Researcher: A phenylalanine stands out from a helix of the target, a DUF86 domain-containing protein from Brevundimonas sp., amid charged neighbours. A 90-residue minibinder is designed to cover it.

Target: MPFDRGDLDYFDSMIEAAERIFRYIGPMSEAEFINRMIVFDAVCLNLIRIGEAARFLSEAAKAALPETHWPDVVTLRNRIAHGYASLDARIIWLTATKDVPELATRISALMERPD

Starting binder: MDAADVLRQLSFFAPAFFQLAEAARERGDPDKEELAKGGLSLLKSFARLLKPRPDDPELARKFWSILRDYFFKTVRLSFRRRRRRRRRRR

Predicted complex (target, then binder):
Amino acid sequence: MPFDRGDLDYFDSMIEAAERIFRYIGPMSEAEFINRMIVFDAVCLNLIRIGEAARFLSEAAKAALPETHWPDVVTLRNRIAHGYASLDARIIWLTATKDVPELATRISALMERPD
Amino acid sequence: MDAADVLRQLSFFAPAFFQLAEAARERGDPDKEELAKGGLSLLKSFARLLKPRPDDPELARKFWSILRDYFFKTVRLSFRRRRRRRRRRR
């Protein structure tokens, strides 16, 4: 196992944020998402949480998931917080409905180990 | 929202459950492997039922909610076991 207990807590935080994003979006379409500002804001908040947790992951933990482009995940918080007014809702939609669930799947697969 | 949009979102779950099932099989975790394979079976059933009903958003929302909860139950299984191991070591 290439990571310590702090990394486990950060991964767990990412999974929690991913689940909240799924619950907030539900089965809505991209068109519905673009028109629901409250959901959009809630999703952005949880993307920030994912970026914050990723900032604190050890290099060993990041190396264990090499298919994830960690620089994009790590800077996600700053891009949303500093560029909120110019955010492309279609990019946020794809991040939330594709990239985030893929990350959650990869984390869970990595964490799979019988006791 | 039309059924095609919902079906596209549902298509995320197939590779995800497959990846989780393969990881569980490789690591010798039959409980998680069985759960993940059940997700694939459930997804196939829901997709088949949704295809002829493009204008039934209530049904699509129900299936999405069930699959979402099932997916995160599968995803979180390893974290629940890791938290139990941490408490035992203390």

Modeller: Every complex here is modelled, so the binding outcomes are predictions rather than measurements. Mutations are in the binder, and the residues they touch are the target's. The parent is the best design so far.

Researcher: What about phenylalanine 12 to histidine with arginine 86 to tryptophan?

Modeller: Phe12 rests on Pro101, while Arg86 pairs with Asp9 but sits near the like-charged Arg5. Predicted binding is about the same, so the parent stays. His12 only grazes Thr97, and Trp86 lies against Phe3, Asp4 and Arg5. Losses and gains may cancel.

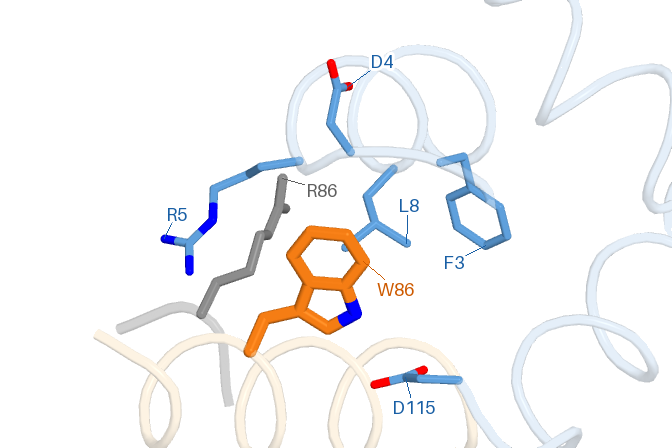
Arginine 86 to tryptophan near Phe3, Asp4 and Arg5, with the old side chain gray, the new one orange and target residues blue. These views use one predicted model apiece and draw its polar contacts as dashes; the text goes by what most predictions agree on, which may be fewer bonds.

Researcher: And arginine 27 to methionine with arginine 76 to lysine?

Modeller: Arg27 hydrogen-bonds to the Glu112 backbone, and Arg76 touches Ile15 and pairs with Glu19. The modelled interface deteriorates. Lys76 keeps those contacts and adds Glu16, whereas Met27 loses Glu112, making it the likelier cause.

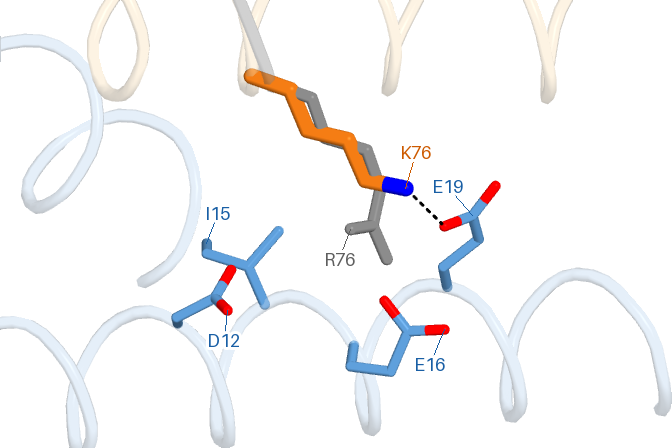
Arginine 76 to lysine, with Ile15, Glu16 and Glu19.

Researcher: Tryptophan 64 to tyrosine with serine 78 to tyrosine?

Modeller: Trp64 covers Phe22, Gly26 and Pro27, hydrogen-bonding to the Gly26 backbone. Ser78 touches Met111 and bonds to Glu112. This variant is predicted to bind worse and has no reliable placement, so contacts cannot explain the result.

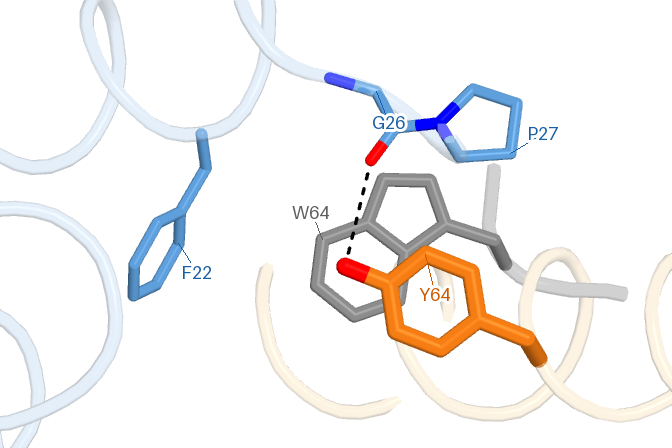
Tryptophan 64 to tyrosine, with Phe22, Gly26 and Pro27.

Researcher: How about valine 75 to isoleucine with phenylalanine 79 to methionine?

Modeller: Val75 sits against Ile15 and Ser108, and Phe79 against Phe11, Asp12 and Met111. The modelled interface holds level, and the parent stays. Both keep their partners, with Ile75 adding Thr105 and Met79 adding Ile107. Similar hydrophobic side chains apparently serve equally well.

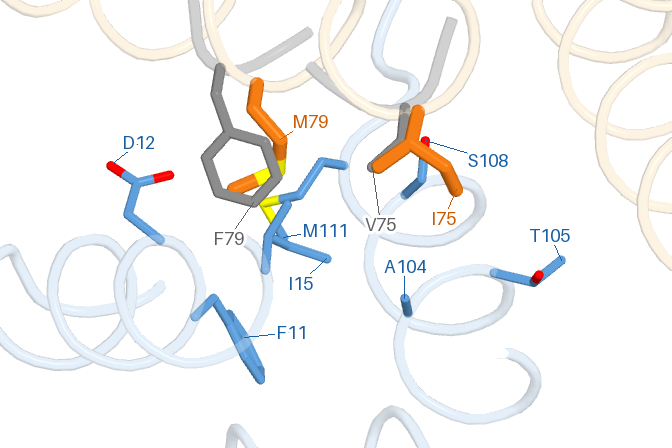
Valine 75 to isoleucine and phenylalanine 79 to methionine, with Phe11, Ile15, Ser108 and Met111.

Researcher: Alanine 16 to leucine?

Modeller: Ala16 touches only Thr105. The variant is predicted to bind far better and becomes the parent. Leu16 also reaches Pro101 and Glu102, probably filling space that a methyl group leaves empty.

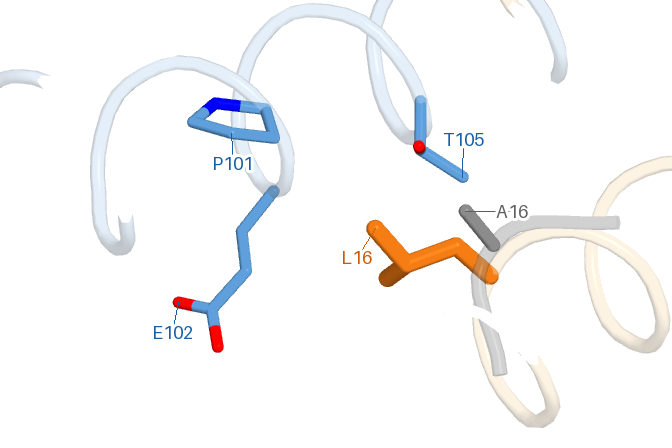
Alanine 16 to leucine, with Pro101, Glu102 and Thr105.

Researcher: What does lysine 32 to glutamate do?

Modeller: Lys32 hydrogen-bonds to Ser108 and forms a salt bridge with Glu112. The modelled interface deteriorates sharply. Glu32 holds no lasting contact, and the binder's Ser78 loses its bond to Glu112 too. Reversing the charge likely turns attraction into repulsion.

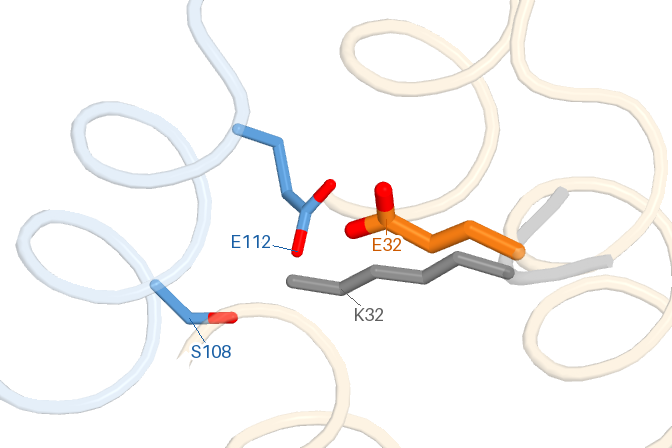
Lysine 32 to glutamate, with Ser108 and Glu112.

Researcher: Valine 75 to methionine with arginine 83 to lysine?

Modeller: Val75 lies between Ile15 and Ser108, and Arg83 pairs with Asp12. Predicted binding is far worse, with no dependable docked arrangement. Methionine might fit poorly where branched valine and isoleucine fit, but neither mutation is isolated.

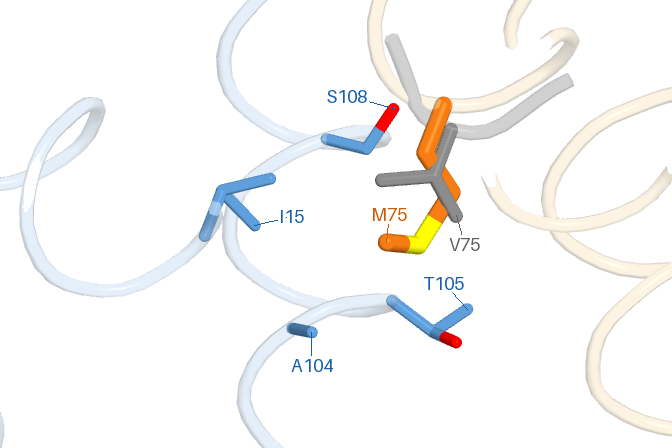
Valine 75 to methionine, with Ile15, Thr105 and Ser108.

Researcher: And aspartate 29 to asparagine with phenylalanine 79 to leucine?

Modeller: Asp29 sits against the like-charged Glu112, while Phe79 touches Asp12, Ile15 and Met111. The modelled interface improves, and both mutations carry forward. Asn29 hydrogen-bonds to Glu112, and Leu79 retains Ile15 and Met111. Replacing repulsion with a bond plausibly helps, though leucine may contribute.

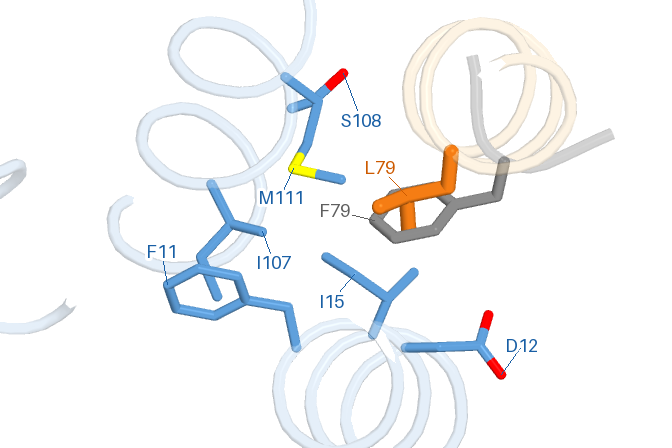
Phenylalanine 79 to leucine, with Asp12, Ile15 and Met111.

Researcher: Arginine 68 to alanine with arginine 86 to methionine?

Modeller: Arg68 lies on Phe22 and Arg23, and Arg86 has no stable partner in this parent. The variant is predicted to bind better and becomes the parent. Ala68 keeps both contacts, Met86 settles against Asp4, Arg5 and Leu8, and the binder's Leu67 gains Phe22. Removing positive charges near target arginines may allow closer packing.

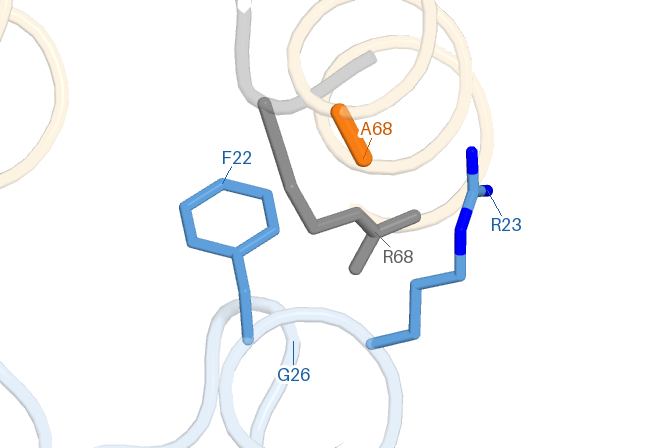
Arginine 68 to alanine, with Phe22 and Arg23.

Researcher: What about phenylalanine 72 to tyrosine with leucine 79 to threonine?

Modeller: Phe72 nestles against Ala18, Glu19 and Phe22, and Leu79 against Phe11, Asp12, Ile15 and Met111. There is a large deterioration in the modelled interface. Tyr72 keeps its partners and adds Ala104, but Thr79 retains only Asp12. Lost hydrophobic packing is a likely cost, and burying tyrosine's hydroxyl could be another.

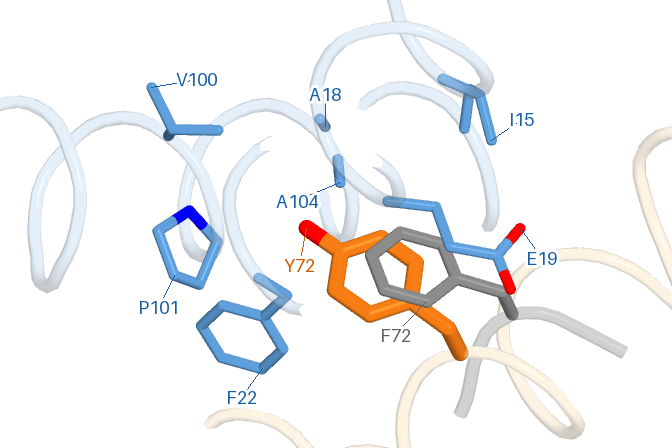
Phenylalanine 72 to tyrosine, with Ala18, Glu19, Phe22 and Ala104.

Researcher: Arginine 61 to glutamate with phenylalanine 72 to histidine?

Modeller: Arg61 touches Pro27 near the like-charged Arg36, and Phe72 has those same three partners. This variant is predicted to bind much worse. Glu61 keeps Pro27, while His72 bonds to the Glu19 backbone but loses Ala18. Polar rings may suit this spot poorly, although neither is tested alone.

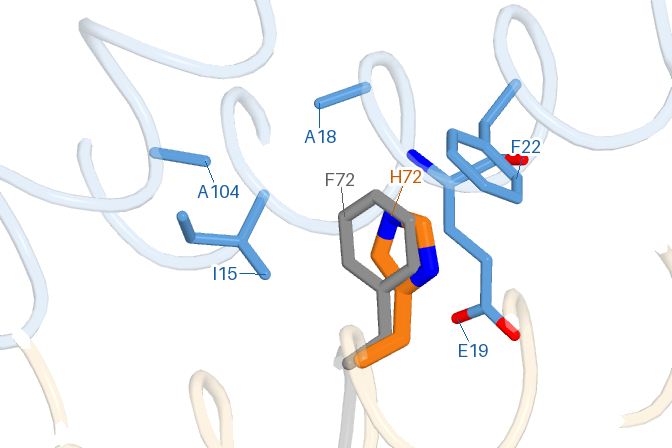
Phenylalanine 72 to histidine, with Ala18, Glu19 and Phe22.

Researcher: And arginine 61 to tyrosine with arginine 83 to methionine?

Modeller: Arg61 touches Pro27, and Arg83 lies on Leu8 and pairs with Asp9 and Asp12. Predicted binding barely shifts, so the parent stays. Tyr61 keeps Pro27, and Met83 contacts Leu8 and Asp12. The binder's Arg80 now pairs with Asp12, perhaps compensating for the lost salt bridges.

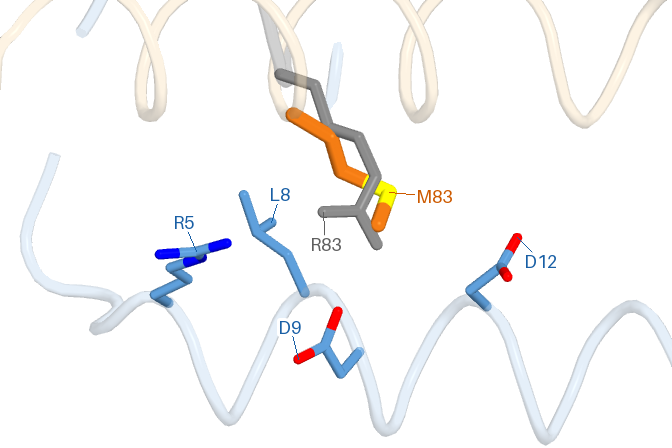
Arginine 83 to methionine, with Leu8, Asp9 and Asp12.

Researcher: Phenylalanine 12 to isoleucine with phenylalanine 13 to alanine?

Modeller: Phe12 covers Lys98, Pro101 and Glu102, and Phe13 spans Phe22 and Pro101. The modelled interface deteriorates greatly. Ile12 merely brushes Thr97, and Ala13 makes no persistent contact. Since the variant with histidine 12 holds level, losing Phe13 may matter more.

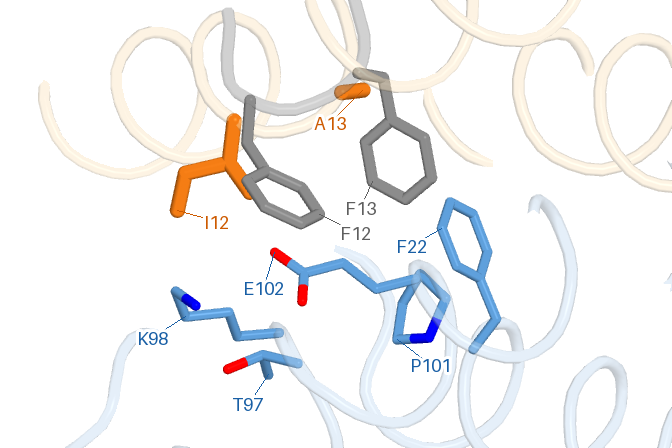
Phenylalanine 12 to isoleucine and phenylalanine 13 to alanine, with Phe22, Lys98 and Pro101.

Researcher: How about methionine 1 to valine with glutamine 9 to arginine?

Modeller: Met1 rests on Pro27, and Gln9 now scarcely reaches Trp93. The variant is predicted to bind better, and both mutations join the parent. Val1 skims Pro27 and Glu32, while Arg9 lies against Trp93 and hydrogen-bonds to the backbone of Gly26 and Met28. Arginine's reach and multiple donors probably suit that loop, though its share isn't isolated.

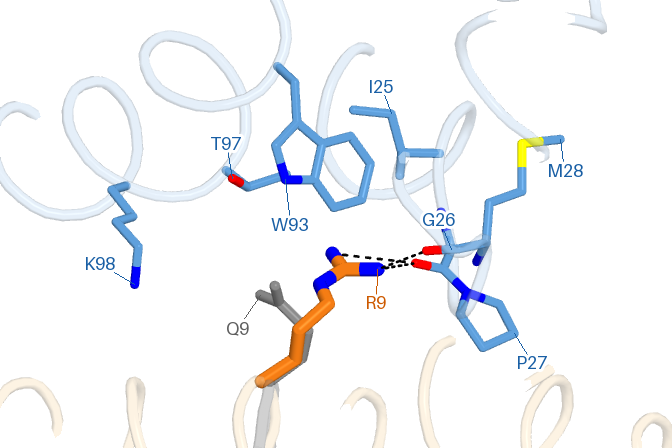
Glutamine 9 to arginine, with Gly26, Met28 and Trp93.

Researcher: Leucine 49 to phenylalanine?

Modeller: Leu49, on the binder's second helix, has no steady partner on the target. The modelled interface deteriorates. Phe49 has none either, and the binder's Ser78 loses its bond to the Ser108 backbone. Contacts explain little here, but extra bulk might shift the binder's helices.

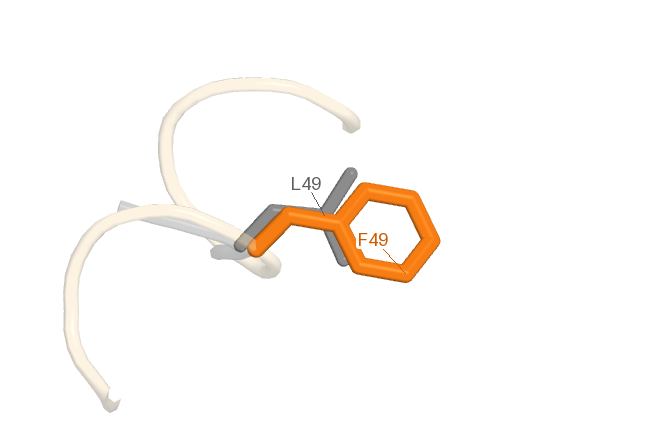
Leucine 49 to phenylalanine, with no target residue close enough to draw.

Researcher: And arginine 90 to glutamine?

Modeller: Arg90, at the binder's tip, makes no lasting contact. Predicted binding is essentially unchanged, and the parent stays. Gln90 hydrogen-bonds to Arg5, but an exposed bond on a flexible end probably counts for little.

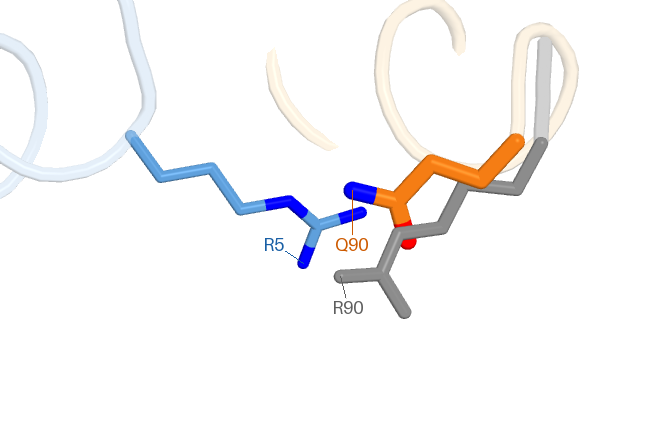
Arginine 90 to glutamine, with Arg5.

Researcher: Arginine 76 to serine with arginine 85 to alanine?

Modeller: Arg76 touches Ile15 and pairs with Glu19. Arg85 pairs with Asp115 and bonds to the Arg113 backbone. The variant is predicted to bind worse. Ser76 hardly reaches Ile15, and Ala85 loses both partners, so the missing salt bridges are a likely cause.

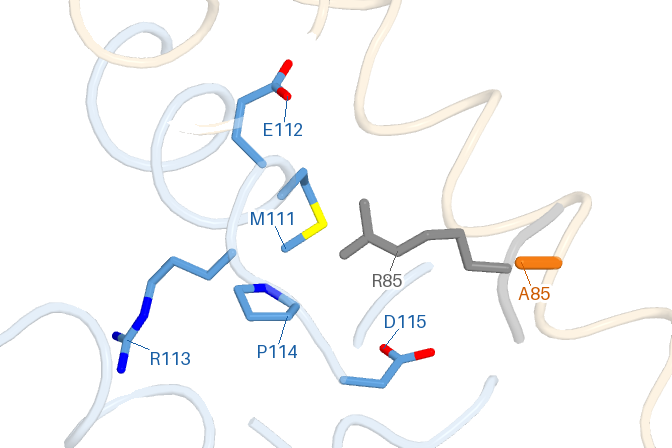
Arginine 85 to alanine, with Arg113 and Asp115.

Researcher: Which design comes out best overall?

Modeller: The parent carrying Val1, Arg9, Leu16, Asn29, Ala68, Leu79 and Met86. It is predicted to bind far better than the start, with a confidently modelled interface.

Best design: VDAADVLRRLSFFAPLFFQLAEAARERGNPDKEELAKGGLSLLKSFARLLKPRPDDPELARKFWSILADYFFKTVRLSLRRRRRRMRRRR

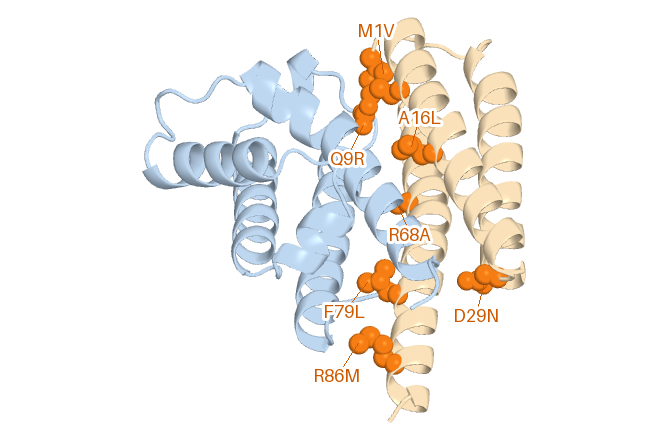
The final complex, with the target pale blue, the binder pale orange and mutated side chains as orange spheres.

Researcher: What does this target want from a binder?

Modeller: The predictions favor hydrophobic cover at the centre. That means binder Phe13, Trp64 and Phe72 around target Phe22, Leu16 over Pro101 and Thr105, valine or isoleucine at 75 against Ile15, and a sizeable nonpolar residue at 79 against Met111.

Around the edge, they favor binder Lys32 and neutral Asn29 facing target Glu112, positive side chains at 76 and 85 facing Glu19 and Asp115, and Arg9 reaching the Gly26 loop. Uncharged residues suit binder positions 68 and 86, near target arginines.

They disfavor acids beside target Glu112, polar replacements at binder positions 72 and 79, stripping the rings from 12 and 13 together, and extra bulk at 49. The clearest evidence concerns positions 16 and 32, where single mutations have large predicted effects, while most other preferences are inferred from pairs.